The starting design is a 64-residue minibinder directed at bacterial D-aminoacyl-tRNA deacylase, and as modelled it has no settled position on the enzyme. All structures and outcomes described here come from computation, and none has been confirmed by experiment.

Target sequence: MRAVIQRVKRASVEVEENTIGKIGYGLLILLGIEAEDTDEDFEYIYKKTTNLRIFDDENGVMNLSIKDINGEILVVSQFTLYGDVRKGNRPSYVRAAKFDSGINFYNKFIEKLKEDSIKVESGKYGADMDVEFLNHGPVTILLDSRKEF

Starting binder sequence: GDPRRMMVVVSDKMKAGRVIIAITSVPGLERMRISVRRGEPVKIILTRLTPRARAAVLEIVRRQ

Predicted complex (target, then binder):
């Protein structure tokens, strides 16, 4: 399971020209789910995301997490984060989760954020989406539960 | 075309992740729109580009 985590001043997602999710100060998460992903892969990405200390404290040091600042999270499914590192036999998109298996982890990620009292907005899994954001920093973190990068 | 606007199209999924990271790290690049469509290339739409930010993005794209 992979995530691209972006520190943002604001972010929004549109489907069919309608804004379906919008956040202020917080994180944009581009979540990539793989067919072989397990609960261990999910827990790794979830814990890393929510515990990342990438927000500045009073001294300008990145010591605060999304929870420490009462920040907001926009979660967007991004299956294009996966490539097949094995050559010639499979297209790069083969590792990406199928719609039905991927939606379960996507929904679990959103529901767990709600259970942890984090304000979460989301895109629509499998839809055409336009994601717009205002970068803060920049701060971009790439996570891979399989440590391939 | 408007020199303050650019579209980056990335079909390779490994490159798309790396390109997104590299572009989002460009200083002065504040606004980005990412169009995601299943089974299609990722489109990255940049607006309000300064000449410096535009040059940096073009270099990133050329290296991929």
């Amino acid at each position: 399971m992979r995530a691209v985590i972006q520190r943002v001043k604001r972010a929004s997602v549109e489907v069919e020209e309608n804004t379906i999710g919008k956040i202020g100060y917080g994180l944009l998460i581009l979540l990539g789910i793989e067919a072989e992903d397990t609960d261990e892969d999910f827990e790794y990405i979830y814990k890393k995301t929510t515990n990342l200390r990438i927000f500045d404290d009073e001294n300008g040091v990145m010591n605060l997490s999304i929870k420490d600042i009462n920040g907001e999270i926009l979660v967007v499914s991004q299956f294009t984060l996966y490539g097949d590192v094995r050559k010639g036999n499979r297209p790069s998109y083969v590792r990406a989760a199928k719609f039905d298996s991927g939606i379960n982890f996507y929904n679990k990620f959103i529901e767990k954020l709600k259970e942890d009292s984090i304000k979460v907005e989301s895109g629509k899994y499998g839809a055409d989406m336009d994601v717009e954001f205002l970068n803060h920093g920049p701060v971009t973190i790439l996570l891979d539960s399989r440590k391939e990068f | 075309g408007d020199p303050r606007r650019m579209m980056v199209v990335v079909s390779d999924k490994m490159k798309a992740g790396r390109v997104i990271i590299a572009i989002t790290s460009v200083p002065g690049l504040e606004r980005m729109r990412i169009s995601v469509r299943r089974g299609e290339p990722v489109k990255i739409i940049l607006t309000r580009l300064t000449p410096r930010a535009r040059a940096a993005v073009l270099e990133i794209v050329r290296r991929q």

Each variant carries one swap in the binder and is compared with its parent, the best-ranked design up to that point.

Swapping Met32 to Pro is predicted to be unfavorable for binding the target. Neither version can be placed reliably, so contacts cannot explain the difference. The position lies in the binder's second strand, where proline, with its restricted backbone and missing amide hydrogen, is generally a poor fit. The starting design remains the parent.

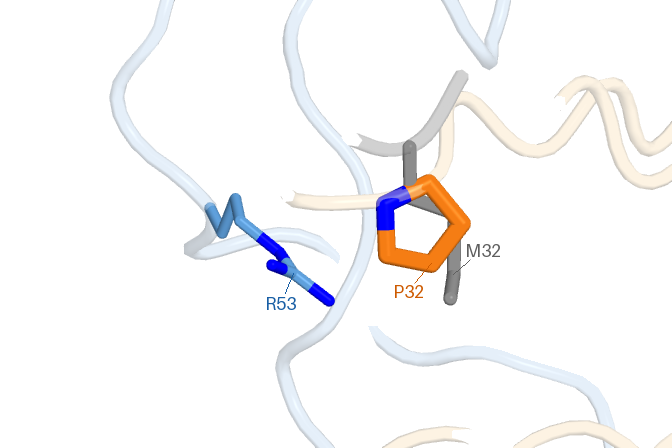
Met32 to Pro near target Arg53, with the old binder laid onto the new pose, the old side chain in gray, the new one in orange and the target in blue. Only one of the repeated predictions is pictured each time, with dashes for its possible hydrogen bonds; the text follows the consensus of the predictions, so the two can differ.

The likely effect of changing Glu30 to Tyr is weaker predicted binding. The swap replaces an acid in a binder loop with a large, neutral aromatic group. The binder's position is uncertain both before and after, leaving no structural explanation, and the swap is dropped.

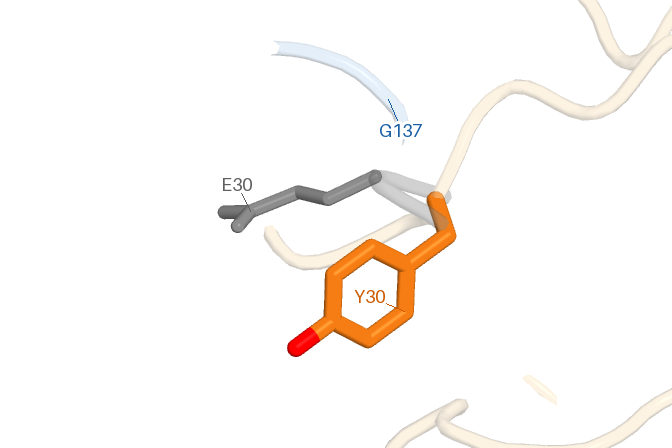
Glu30 to Tyr near target Gly137, with the old binder laid onto the new pose.

If the binder's Ser25 is changed to Gln, the complex is expected to form more readily. The binder now takes a defined position, with Gln25, in its first helix, just brushing target Pro138, Thr140 and Leu142. The longer side chain may reach a surface that serine cannot, although such light contact hardly explains the gain. This variant becomes the parent.

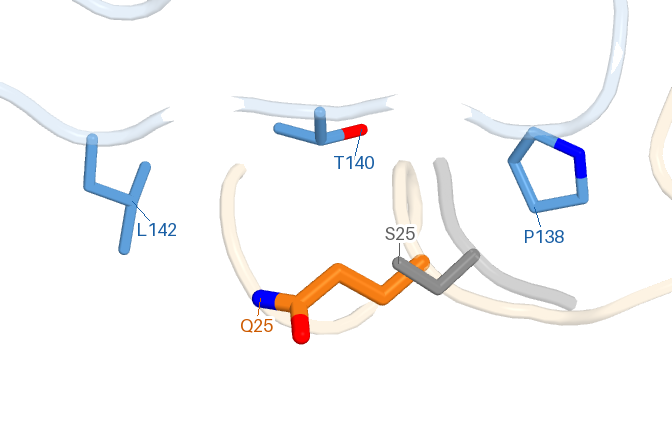
Ser25 to Gln, with target Pro138, Thr140 and Leu142.

The next swap is Arg33 to Lys, and the resulting binder is predicted to hold about as tightly as its parent. From the second strand, arginine forms salt bridges with target Glu14, Asp130 and Glu132. Lysine still lies against the latter two but bridges only to Asp130, and binder Ile21 loses contact with target Val4. One salt bridge may be enough at this acidic patch. Arg33 is retained.

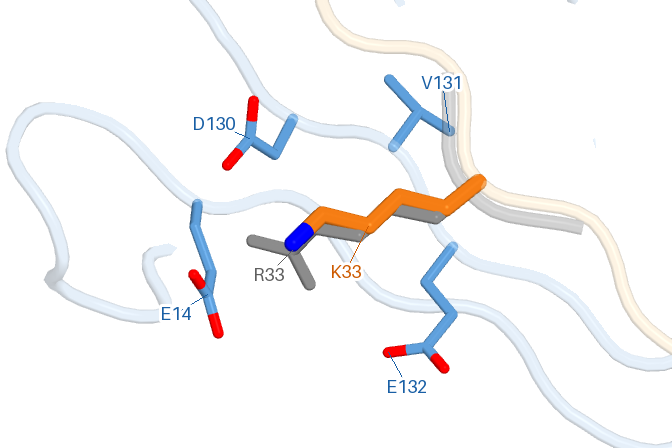
Arg33 to Lys, with target Glu14, Asp130, Val131 and Glu132.

Gly17 to Glu is computed to favor binding. Glycine, in the first helix, only grazes target Thr80, whereas glutamate rests against target Gln78 and Phe79 and hydrogen bonds to the Phe79 backbone. Binder Lys13 also reaches Phe79, while binder Thr24 gains packing with target Gln6 and a backbone hydrogen bond to target Asn135. Adding a side chain here appears to seat the whole helix better, and may also steady its fold. Glu17 is carried forward with Gln25.

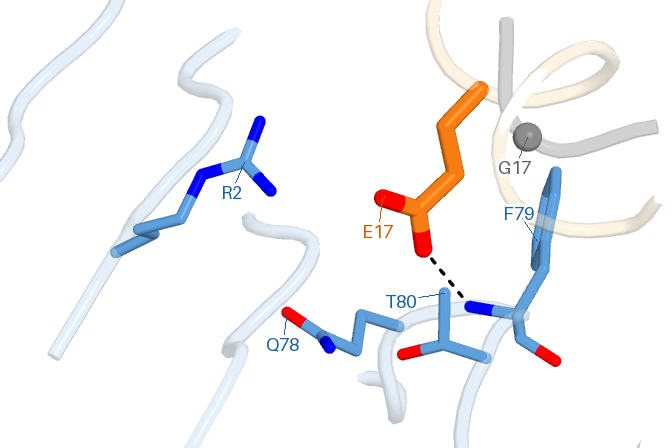
Gly17 to Glu, with target Arg2, Gln78, Phe79 and Thr80.

The expected effect of Ile34 to Leu is much weaker binding. Isoleucine, in the second strand, touches both Phe79 and Phe133 of the target while its backbone pairs with target Val131. Leucine keeps the pairing and the Phe133 contact but loses Phe79. Binder Glu17 also lets go of Phe79, and binder Thr24 loses its bond to target Asn135. New contacts, from binder Glu17 to target Arg2 and binder Glu30 to target Leu134, do not compensate. Since the two side chains are isomers, shape seems to matter here as well as hydrophobicity. Ile34 stays.

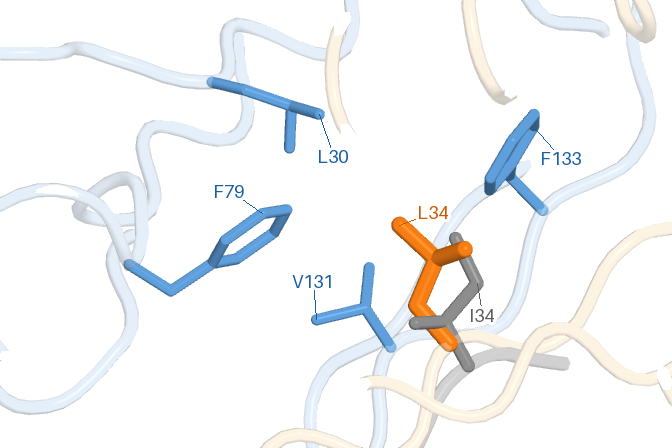
Ile34 to Leu, with target Leu30, Phe79, Val131 and Phe133.

With Glu17 changed to Pro, the complex is predicted to form less readily. Proline still touches target Phe79 but gives up the hydrogen bond to its backbone and the contact with target Gln78. Further away, binder Thr24 loses target Phe133 and Asn135, and binder Val36 no longer packs against target Met129. Proline has no polar group to offer and may distort the helix, which would fit these scattered losses. The parent keeps Glu17.

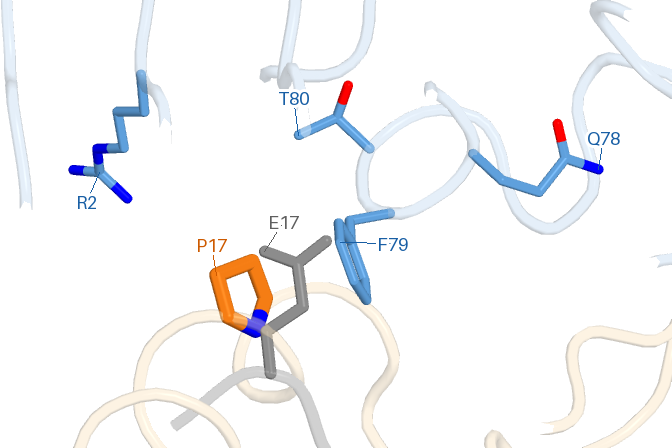
Glu17 to Pro, with target Arg2, Gln78, Phe79 and Thr80.

Val36 to Arg gives a binder modelled as far looser than the parent. Valine, late in the second strand, nestles against target Phe79, Tyr82 and Met129 and pairs with the Met129 backbone. With arginine, the binder can no longer be placed reliably. A long, charged side chain is probably costly among these largely nonpolar groups, and the swap is discarded.

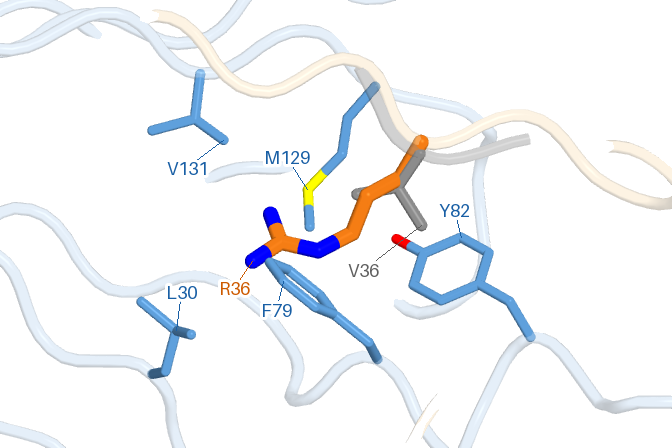
Val36 to Arg, overlaid on the parent's pose, with target Phe79, Tyr82, Met129 and Val131.

Arg38 to Gln is strongly unfavorable in the prediction. In the parent, this loop arginine lies against target Tyr82 and hydrogen bonds to the backbone of target Leu81 and Gly126, while its own backbone bonds to target Asp128. The variant has no dependable binding position. Glutamine, being shorter and neutral, presumably cannot span the same backbone groups, and Arg38 is kept.

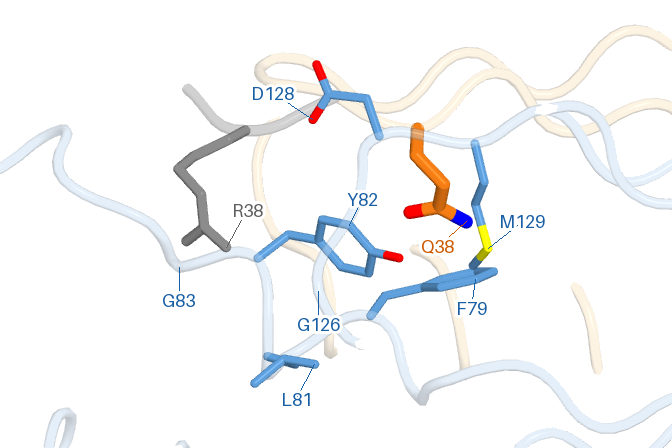
Arg38 to Gln, overlaid on the parent's pose, with target Leu81, Tyr82, Gly126 and Asp128.

The likely result of Asp12 to Tyr is a large fall in predicted binding. This loop aspartate sits close to target Asp84, so removing its charge might seem helpful, yet the variant loses its defined placement. The contacts do not explain this. Aspartate may support the binder's own structure just ahead of the helix, or tyrosine may be too bulky. The parent is unchanged.

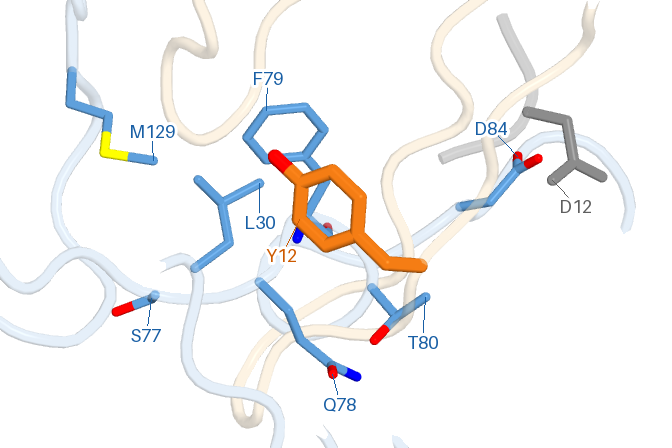
Asp12 to Tyr, overlaid on the parent's pose, with target Gln78, Phe79, Thr80 and Asp84.

If the binder undergoes the swap of Arg37 to Ala, its complex is expected to form far less readily. The loop arginine leans on target Asp128, hydrogen bonds to the backbone of target Met129 and forms a salt bridge with target Asp130. Alanine's methyl group can supply neither polar interaction, which plausibly explains why the binder's position becomes uncertain. Arg37 remains.

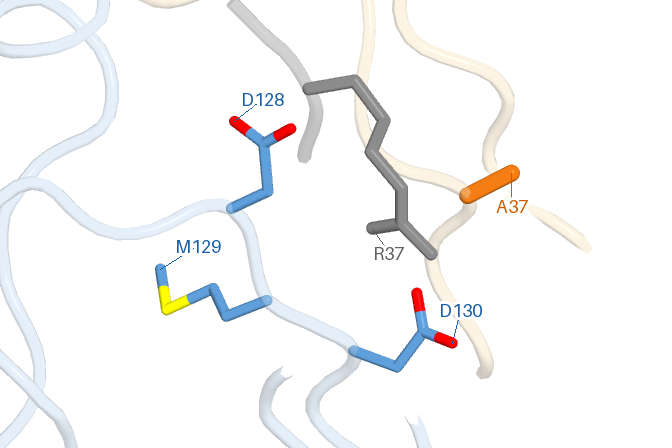
Arg37 to Ala, overlaid on the parent's pose, with target Asp128, Met129 and Asp130.

In the case of Leu29 to Gln, the variant is computed to bind much more loosely than the parent. This loop leucine makes only glancing contact with target Asn135, too little to explain why the variant has no settled position. Leucine may instead help organize the turn between the binder's helix and second strand, a role that a polar amide could fill poorly. The swap is not kept.

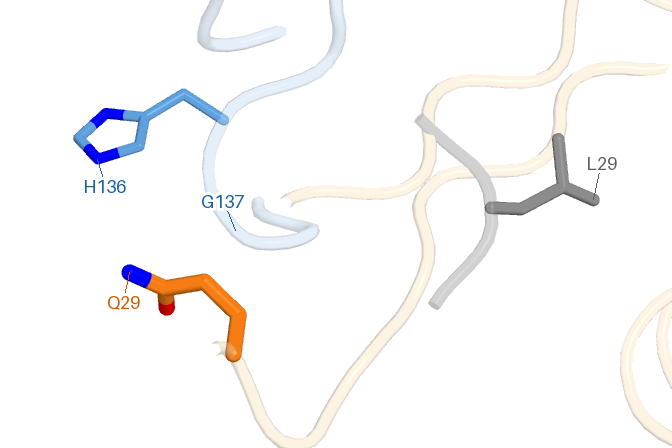
Leu29 to Gln, overlaid on the parent's pose, with target His136 and Gly137.

Met32 to Ser is predicted to be highly unfavorable. In the current parent, methionine lies against target Phe133, and the backbones of the two residues share a hydrogen bond. Serine could in principle keep that bond, yet no reliable complex emerges. Together with the earlier proline variant, this suggests that the position needs a sizeable nonpolar side chain on a regular strand backbone. Met32 is retained.

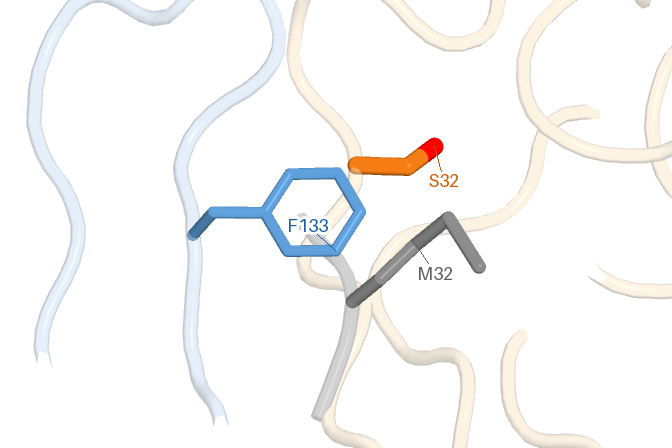
Met32 to Ser, overlaid on the parent's pose, with target Phe133.

The modelled effect of Ala16 to Met is that binding weakens. Alanine, in the first helix, scarcely reaches target Phe79, while methionine presses against both Gln78 and Phe79. However, binder Glu17 trades its Gln78 contact and Phe79 hydrogen bond for contacts with target Arg2 and Leu142, and binder Ile20 loses Phe79. The larger side chain seems to gain its contacts by displacing its neighbors, and Ala16 stays.

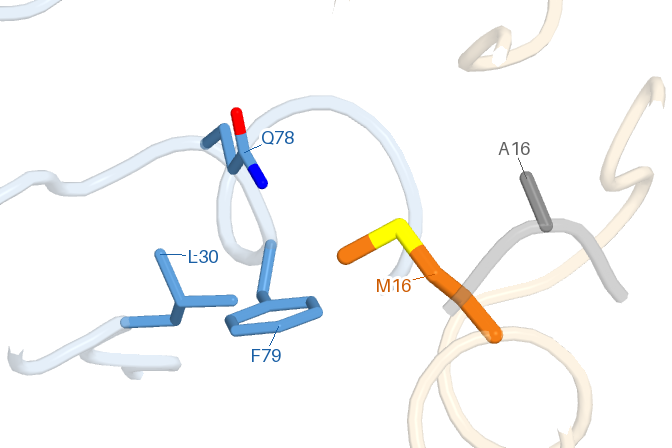
Ala16 to Met, with target Leu30, Gln78 and Phe79.

When Thr24 is changed to Met, the complex is predicted to form far more readily. Threonine, in the first helix, hydrogen bonds to target Gln6, Thr140 and Asn135 and touches Gln6 and Phe133. Methionine keeps that packing, bonds to Gln6 through its backbone and extends to target Leu30. Binder Glu17, Gln25 and Arg31 gain contacts with target Thr80, Thr140 and Leu134, respectively, although binder Lys13 and Glu17 release target Phe79. Filling a hydrophobic recess appears to be worth more than the lost hydrogen bonds. This variant becomes the parent.

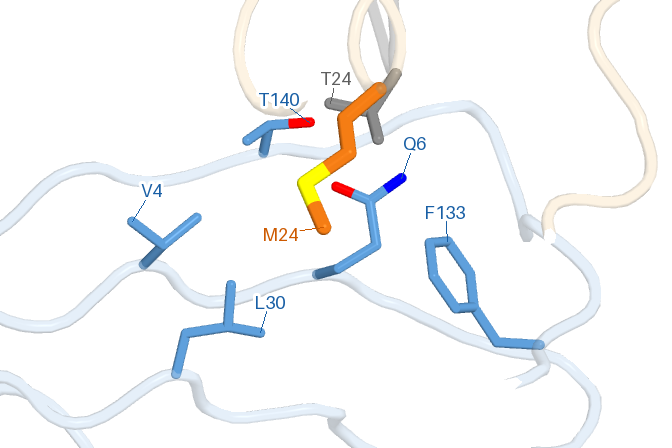
Thr24 to Met, with target Val4, Gln6, Leu30, Phe133 and Thr140.

Ile34 to Asn yields a binder expected to be far looser than its parent. Isoleucine still spans target Phe79 and Phe133 in the parent, whereas the asparagine variant cannot be positioned with confidence. A polar amide is probably a poor partner for the two rings. Since leucine also fares badly, the site appears to call for both isoleucine's nonpolar surface and its branching near the backbone. Ile34 is again kept.

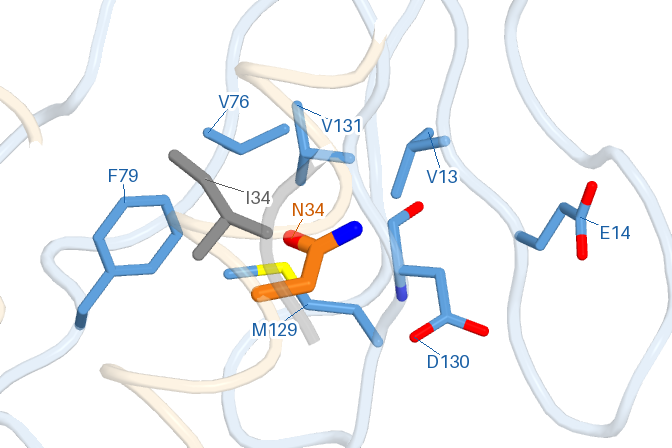
Ile34 to Asn, overlaid on the parent's pose, with target Phe79, Met129, Asp130 and Val131.

Arg31 to Met is computed to be favorable. Arginine, at the start of the second strand, forms a salt bridge with target Glu132 and touches target Leu134, but also lies near the positive charge of target Arg10. Methionine fits against all three and target Phe133, while binder Met24 gains target Val4. Relief of repulsion and broader packing probably outweigh the lost salt bridge. Met31 is carried forward.

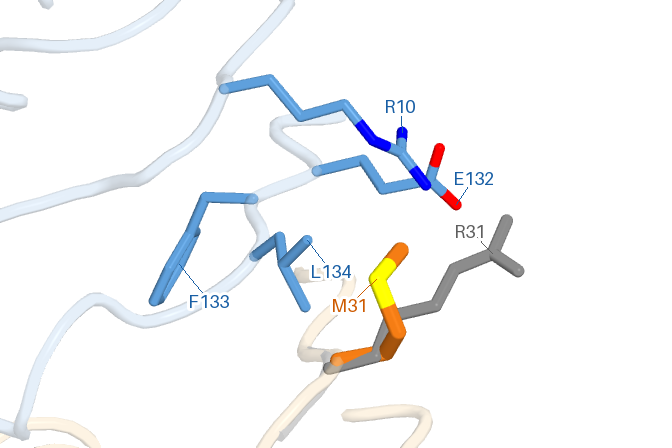
Arg31 to Met, with target Arg10, Glu132, Phe133 and Leu134.

The predicted effect of Val36 to Phe is binding that is neither clearly stronger nor weaker. The backbone pairing with target Met129 persists, while the side chain exchanges target Phe79 and Tyr82 for Gln78 and Val131. Binder Ile21 gains target Phe149, but binder Lys13, Glu17 and Ile20 each lose a contact. Gains and losses seem to balance, suggesting that arginine's difficulty here lies more in charge than in size. The parent keeps Val36.

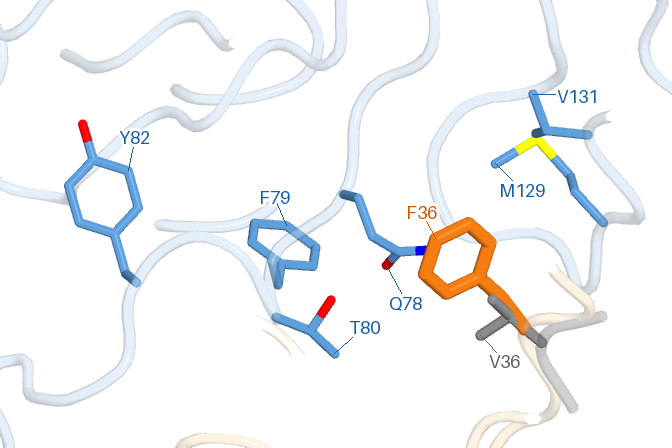
Val36 to Phe, with target Gln78, Phe79, Tyr82, Met129 and Val131.

The best-ranked design of the series combines Gly17 to Glu, Thr24 to Met, Ser25 to Gln and Arg31 to Met. It ranks far above the starting design, and its interface is predicted with confidence.

Final binder sequence: GDPRRMMVVVSDKMKAERVIIAIMQVPGLEMMRISVRRGEPVKIILTRLTPRARAAVLEIVRRQ

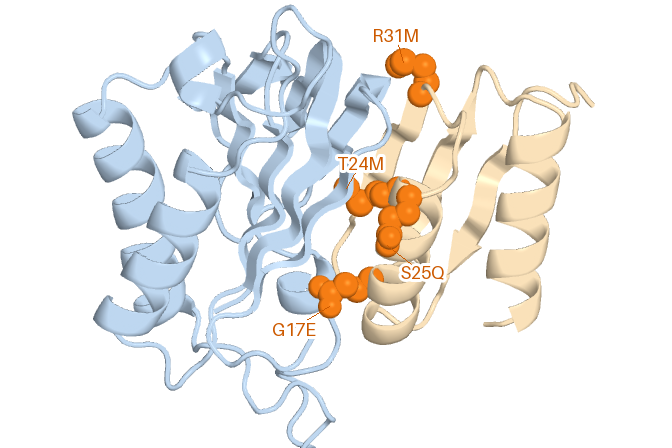
The whole final complex, with the target in pale blue, the binder in pale orange and the side chains that differ from the start as orange spheres.

The predictions favor a binder that pairs a strand with the target's backbone at Met129, Val131 and Phe133 and lays a helix alongside. On that binder strand they favor methionine at 31, beside target Arg10, methionine at 32, against target Phe133, and isoleucine at 34, touching target Phe79 and Phe133. Position 36 accepts a nonpolar valine or phenylalanine. The acidic patch around target Asp130 suits positive charge, with arginine or lysine at binder position 33 and arginine at 37. On the binder helix, methionine at 24 reaches the target's hydrophobic Val4, Leu30 and Phe133, supported by Ile20 and Ile21, with glutamate preferred at 17 and glutamine at 25.

The same predictions argue against proline at binder positions 17 and 32, added bulk at 16, positive charge at 31, polar or charged side chains at 32, 34 and 36, and even leucine at 34. They also favor keeping the binder's Asp12, Leu29 and Arg38, loop residues whose replacement costs far more than their contacts in the final complex would suggest.